Target, an anti-sigma factor antagonist (possibly one domain of it): MTIPAAAPQLTLEIEHQGTTTIVKCHGKLVSGVTDVLYLGVKEHIAGSKRIILDLTDLAYMDSMGLGTLMRLYVSCRASGCTLELIHIGKRIRELLELTNIWSVFATVGEHGIKF

Starting nanobody: QVQLQESGGGLVQAGGSLRLSCAASGSIFSISAAGWYRQAPGKEREFVAGIVYRDRTNYADSVKGRFTISRDNAKNTVYLQMNSLKPEDTAVYYCAVKVSKRKVIGPPSESVLNYWGQGTQVTVSS

Modelled complex:
């Protein structure tokens, strides 16, 4: 096994606005980096009524990334915190629809995924 | 408007050391994340080292153990200590920073770093 020339990377920018936490995601949400998202967001659930994942700069997501979104959704719901996705790209929207995960988020964010 | 001034590059023999500096000016916000990238002739620009929230660091595998990124927030300056230099390290080295109040987690990607230096040449002779 050789080390890839460009290992998958995920970077988060986190901003707090009152009880709302905005997490801007940059890069790819794939196997090998999902803990960056999970651990980076999880620590803010207890202090937030609302967490918004801004996917503007998220180029790609695989099934491990989808699983991570579901883990966060469950954790947020258990704590009385809403998890919202905004600026979902076409490729990621298609993945959410194909896997039926879109329907989980559609009620909360049917109007463009609640911020 | 943020301006970056890189220094410390030059010519060095293999096995030698160089320390790059990158000073940021023109902003009331401190550096929230910084990185060093390099580009060798005919190659794509590549990540070398980054420093983010709580001074957590990340390194490309090719430089791990030889290069150390650090910063001095009082001086708004980022450093790259490069030891045990190899001819393969020859490149133009770019400092890049994110200046904001936001926390940055994970390796600082090019899309996160919003101010870039002009680059400094590092040449390692065999």
């Amino acid at each position: 096994m050789t080390i890839p020339a460009a290992a998958p990377q995920l970077t988060l920018e986190i901003e707090h606005q009152g009880t709302t936490t905005i997490v801007k995601c940059h890069g790819k949400l794939v196997s090998g980096v999902t803990d960056v998202l999970y651990l980076g967001v999880k620590e803010h659930i207890a202090g937030s009524k609302r967490i918004i994942l801004d996917l503007t700069d998220l180029a790609y997501m695989d099934s491990m990334g989808l699983g991570t979104l579901m883990r966060l959704y469950v954790s947020c719901r258990a704590s009385g915190c809403t998890l919202e996705l905004i600026h979902i790209g076409k490729r990621i929207r298609e993945l959410l629809e194909l896997t039926n995960i879109w329907s989980v988020f559609a009620t909360v964010g049917e109007h463009g995924i609640k911020f | 408007q943020v301006q970056l001034q890189e220094s410390g590059g030059g010519l060095v023999q293999a096995g030698g050391s160089l320390r790059l500096s990158c000073a940021a000016s023109g902003s009331i916000f401190s550096i929230s994340a910084a990185g060093w990238y390099r580009q060798a002739p005919g190659k794509e620009r590549e990540f070398v080292a980054g420093i983010v929230y709580r001074d957590r660091t990340n390194y490309a595998d090719s430089v791990k153990g030889r290069f150390t990124i650090s910063r001095d927030n009082a001086k708004n300056t980022v450093y790259l200590q490069m030891n045990s230099l190899k001819p393969e390290d020859t490149a133009v080295y770019y400092c890049a920073v994110k200046v904001s109040k936001r926390k940055v987690i994970g390796p600082p990607s090019e899309s996160v770093l919003n101010y870039w230096g002009q680059g400094t040449q590092v040449t390692v002779s065999s």

The site centres on a target strand that includes Thr11, Leu12, Glu13 and Ile14, with His26 nearby. The nanobody's third binding loop, CDR3, lies along it, making backbone hydrogen bonds and salt bridges. Nanobody residues are numbered sequentially, without an antibody scheme. Nothing here is measured in a lab: structures and outcomes alike are computed.

What happens if the nanobody's lysine 98 goes to proline and serine 111 to threonine?

Result: Predicted binding is far weaker, with no reliable pose. Proline cannot replace Lys98's salt bridge to target Glu13 and may distort the loop. Ser111 only grazes target His26, but either substitution could be responsible.

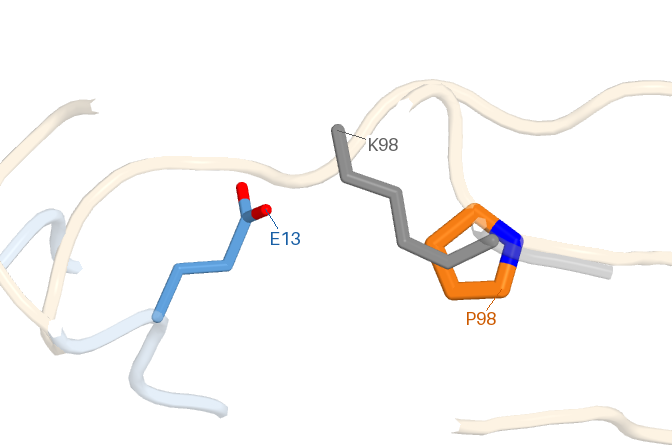
Lysine 98 to proline, overlaid on the earlier pose near target Glu13, with the old side chain gray, the new one orange and target residues blue. Dashes in these pictures mark polar contacts in a single prediction; only those that persist from model to model count as bonds in the text.

What about lysine 103 to isoleucine with valine 112 to leucine?

Result: Predicted binding is about the same, and the starting design stays. Position 103 keeps its hydrogen bond to target Ile14, which joins two backbones and needs no particular side chain. Leu112 still rests against target Glu13 and His26, though it loses Thr11.

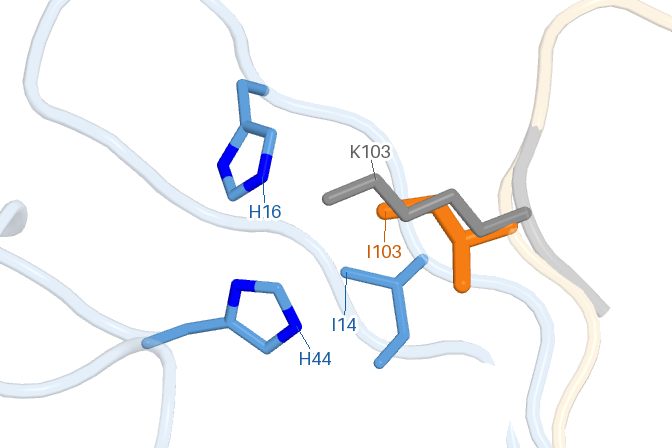
Lysine 103 to isoleucine, with target Ile14, His16 and His44.

How does isoleucine 105 to leucine fare alongside serine 111 to methionine?

Result: The design is predicted to bind much more weakly, and its placement is uncertain. Ile105 had bonded to the backbone of target Leu12 and packed against Ile14. Leucine favors strand geometry less, which may matter, but so may the longer side chain at 111.

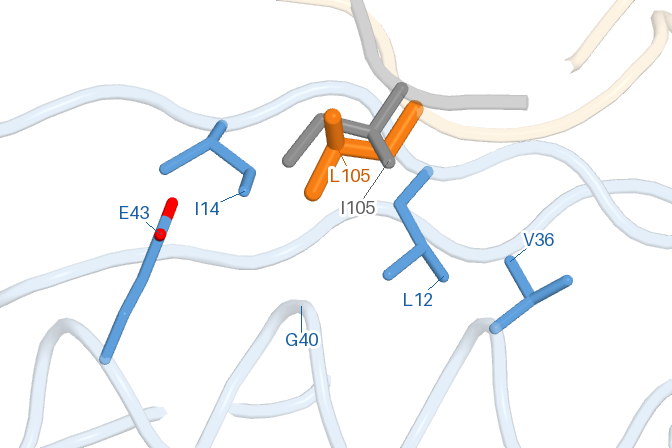
Isoleucine 105 to leucine, with target Leu12, Ile14, Val36, Gly40 and Glu43.

What comes of isoleucine 105 to valine and proline 107 to leucine?

Result: Predicted binding is stronger, making this the running best. Val105 keeps the backbone bond to target Leu12 and packs against that residue instead of Ile14. Leu107 retains proline's backbone bond to target Thr11 and also reaches Gln9. The pair plausibly fits the strand more snugly.

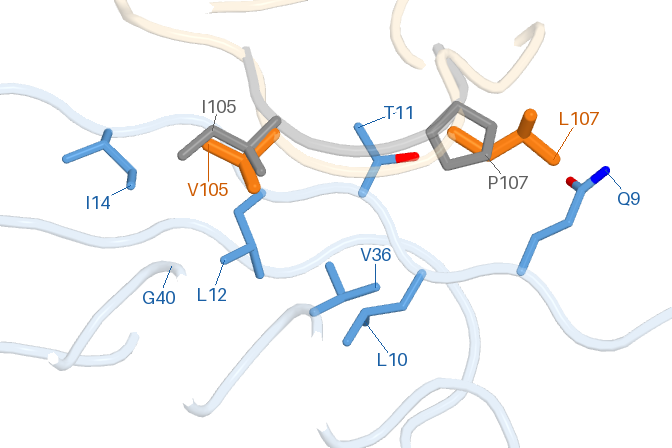
Isoleucine 105 to valine and proline 107 to leucine, with target Gln9, Thr11, Leu12 and Ile14.

Next, what do lysine 98 to asparagine and arginine 102 to glutamate do?

Result: Predicted binding becomes far weaker, and no dependable pose emerges. Lys98 had formed a salt bridge with target Glu13, and Arg102 with both Glu13 and Glu15. Removing two positive charges and adding a negative one probably suits this acidic patch poorly.

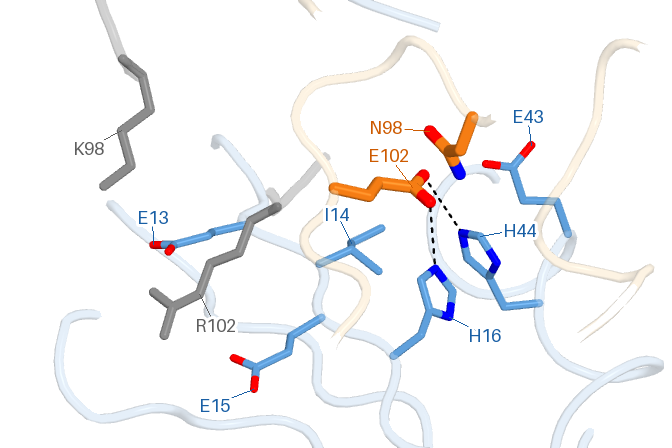
Arginine 102 to glutamate and lysine 98 to asparagine, with target Glu13, Glu15 and neighbors.

What if arginine 102 goes to serine and serine 109 to leucine?

Result: This pair gives stronger predicted binding and joins the running best. Ser102 gives up arginine's salt bridges and only brushes the target. Position 109, previously in faint contact, now packs against target Gln9, Thr11 and His26 and makes a backbone hydrogen bond to Thr11. Those gains may outweigh the lost charge pairing.

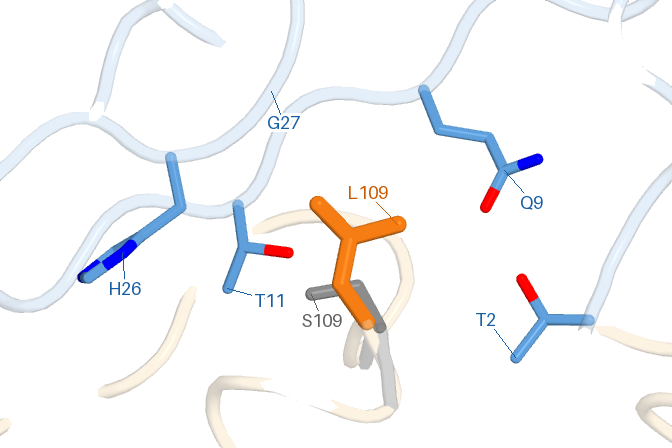
Serine 109 to leucine, with target Gln9, Thr11 and His26.

How about arginine 54 to phenylalanine with serine 111 to valine?

Result: Binding is predicted to be far weaker, without a trustworthy pose. Arg54, in CDR2, had a salt bridge to Glu43 on a target helix, which phenylalanine cannot make. Ser111 has no consistent target contact but could help shape the loop, so the cause is ambiguous.

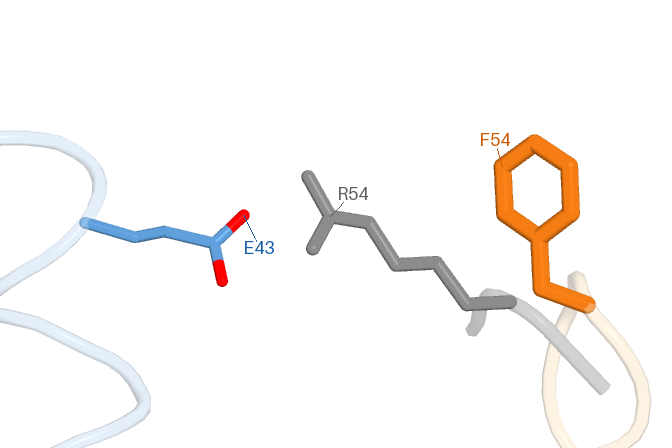
Arginine 54 to phenylalanine, overlaid on the earlier pose near target Glu43.

What does valine 112 to isoleucine do alone?

Result: Predicted binding is much weaker, and the nanobody cannot be placed with confidence. Val112 nestles against target Thr11, Glu13 and His26. Isoleucine adds just one carbon, and the larger size of leucine was tolerated in an earlier design, so shape may matter here. The contacts do not settle it.

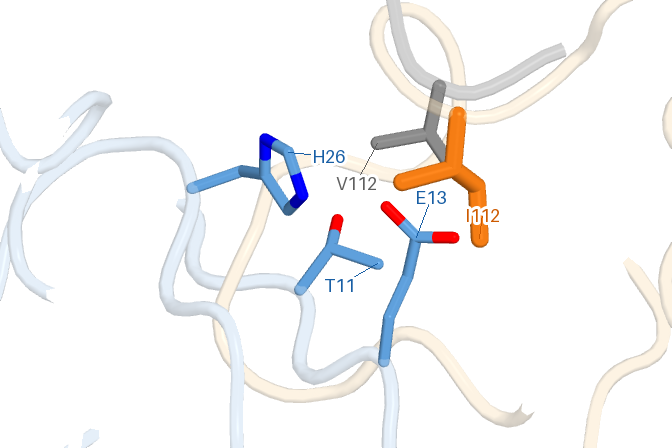
Valine 112 to isoleucine, overlaid on the earlier pose near target Thr11, Glu13 and His26.

And serine 102 to aspartate?

Result: The prediction is weaker binding. Where serine made only light contact, aspartate puts a negative charge close to target Glu13 and Glu15. Repulsion is the likely explanation.

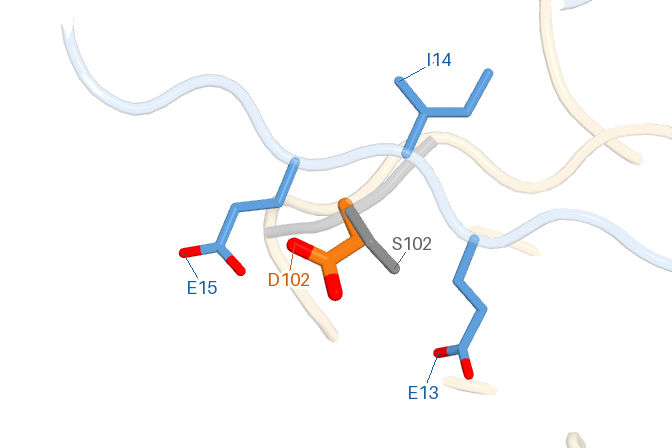
Serine 102 to aspartate, with target Glu13, Ile14 and Glu15.

What follows from returning valine 105 to isoleucine and leucine 109 to serine?

Result: Predicted binding weakens. Ile105 keeps its hold on target Leu12 and even adds Ile14 and Gly40. Ser109, however, loses leucine's packing and the backbone bond to target Thr11, which seems the likelier cost.

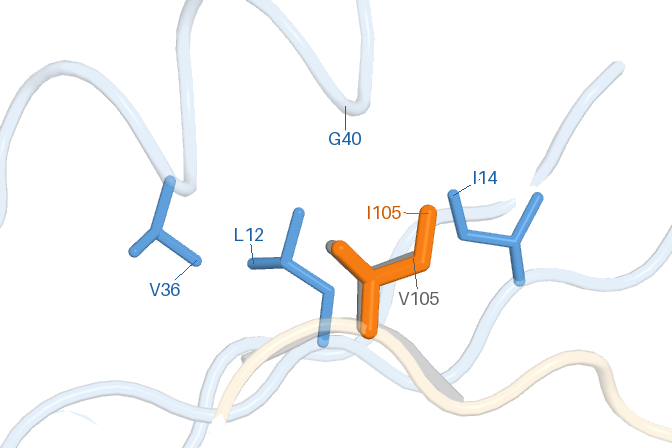
Valine 105 to isoleucine, with target Leu12, Ile14, Val36 and Gly40.

What is the effect of tyrosine 53 to asparagine and proline 108 to asparagine?

Result: This design has far weaker predicted binding and no convincing pose. Tyr53 only skims target Glu43, and Pro108 only skims Thr11, so contacts explain little. Either residue may support the shape of its loop.

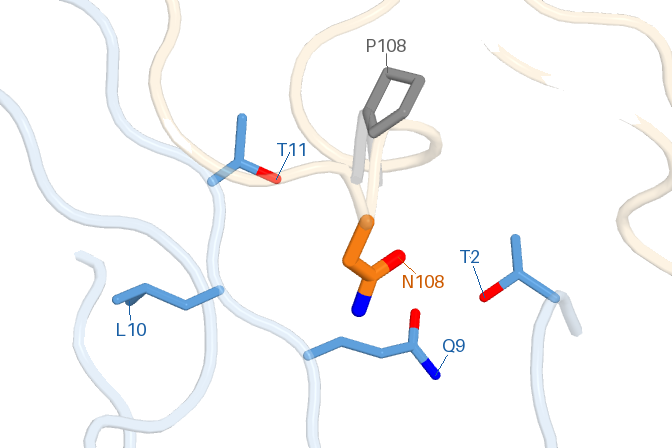
Proline 108 to asparagine, overlaid on the earlier pose near target Gln9, Leu10 and Thr11.

How do lysine 98 to tyrosine and valine 112 to histidine compare with the running best?

Result: They leave predicted binding much weaker. Tyr98 trades the salt bridge with target Glu13 for a hydrogen bond and packing. His112 hydrogen-bonds and packs with target His26 but loses Thr11 and Glu13. The nanobody's Leu109 also loses its Gln9 contact and Thr11 bond, suggesting that the two rings displace the loop.

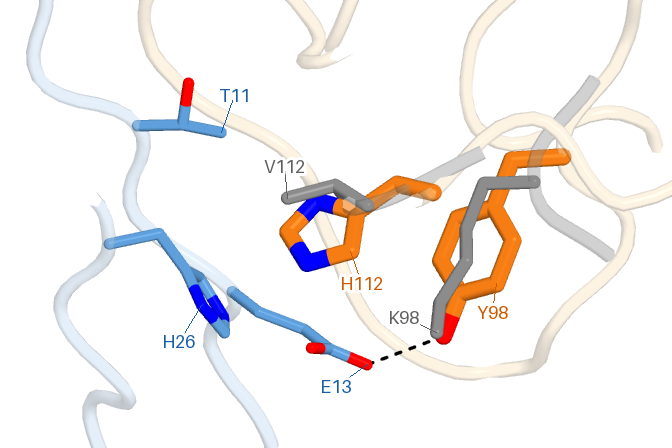
Valine 112 to histidine and lysine 98 to tyrosine, with target Thr11, Glu13 and His26.

What happens with asparagine 58 to tyrosine?

Result: Stronger binding is predicted, and this becomes the running best. Asn58, in CDR2, had no lasting contact with the target. Tyrosine lays its ring against Met1 and Ile3 at the target's N-terminus, probably helping by covering these hydrophobic side chains.

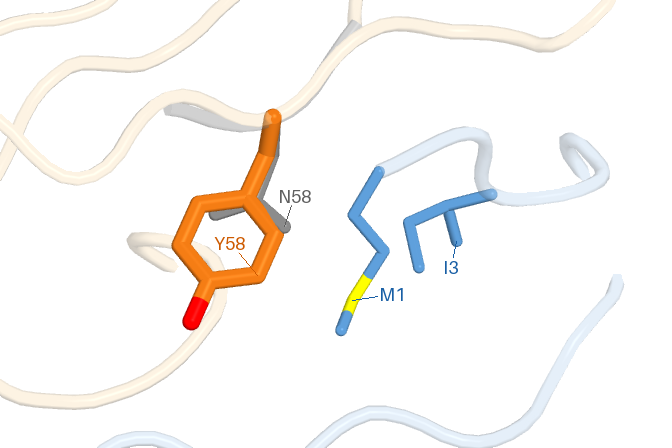
Asparagine 58 to tyrosine, with target Met1 and Ile3.

What about serine 102 to glycine together with valine 105 to glycine?

Result: Predicted binding is far weaker, and the pose is unresolved. In the running best, Ser102 hydrogen-bonds and packs with target Glu13, while Val105 holds Leu12. Two glycines remove those side chains and may leave the loop too flexible to pair with the strand.

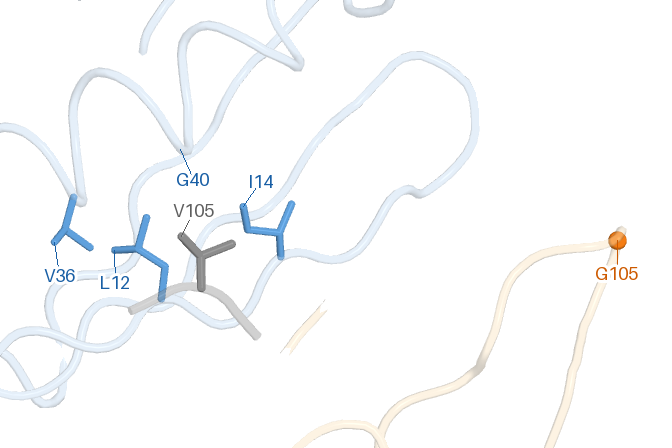
Valine 105 to glycine, overlaid on the earlier pose near target Leu12, Ile14, Val36 and Gly40.

What if lysine 98 goes to glutamine and leucine 107 to tyrosine?

Result: Predicted binding is essentially unchanged, so the running best stays. Gln98 replaces the salt bridge to target Glu13 with a hydrogen bond, while the nanobody's Ser102 stops packing there. Tyr107 keeps leucine's contacts with target Ile3, Gln9 and Thr11. A charge at 98 appears dispensable in this setting.

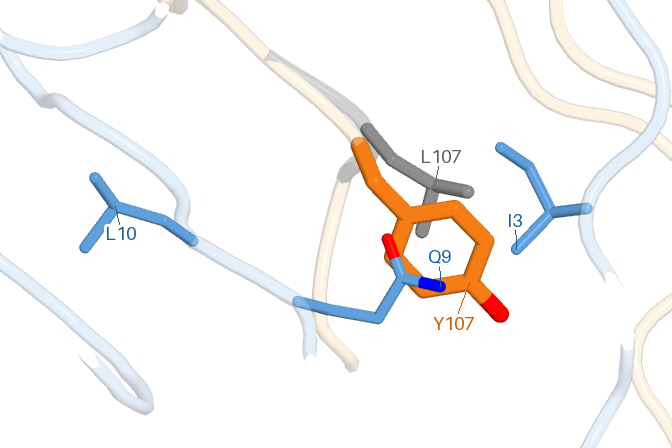
Leucine 107 to tyrosine, with target Ile3, Gln9 and Leu10.

How does tyrosine 58 to asparagine fare with leucine 109 to glycine?

Result: Binding is weaker in the prediction. Asn58 lets go of target Met1 and Ile3, while Gly109 loses the packing against Gln9, Thr11 and His26 and the bond to Thr11. Both losses plausibly contribute.

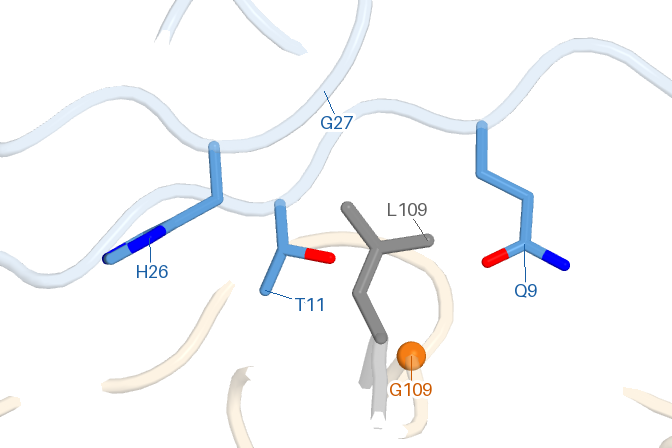
Leucine 109 to glycine, with target Gln9, Thr11, His26 and Gly27.

The best design overall carries Tyr58, Ser102, Val105, Leu107 and Leu109. It has a confidently modelled interface and far stronger predicted binding than the start.

Final nanobody: QVQLQESGGGLVQAGGSLRLSCAASGSIFSISAAGWYRQAPGKEREFVAGIVYRDRTYYADSVKGRFTISRDNAKNTVYLQMNSLKPEDTAVYYCAVKVSKSKVVGLPLESVLNYWGQGTQVTVSS

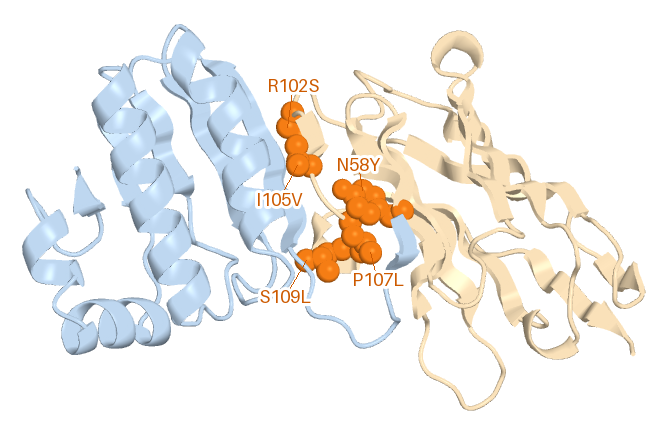
The final complex, with the target pale blue, the nanobody pale orange and side chains that differ from the start as orange spheres.

The predictions favor a CDR3 that pairs with the target's strand, through backbone bonds from nanobody positions 103 to Ile14, 105 to Leu12, and 107 and 109 to Thr11. The preferred side chains are valine at 105 and 112, leucine at 109, and leucine or tyrosine at 107. Facing target Glu13, they favor lysine or glutamine at 98 and a small neutral serine at 102.

Beyond CDR3, they favor Tyr58 against target Met1 and Ile3. The final model also pairs the backbone of nanobody Tyr59 with those residues, packs Asp61 and Lys64 against target Thr2, and keeps Arg54's salt bridge to target Glu43.

The clearest things to avoid are a negative charge at 102 and isoleucine at 112. Paired substitutions also argue, less directly, against glycines along the strand contact and against replacing Tyr53, Arg54, Pro108 or Ser111.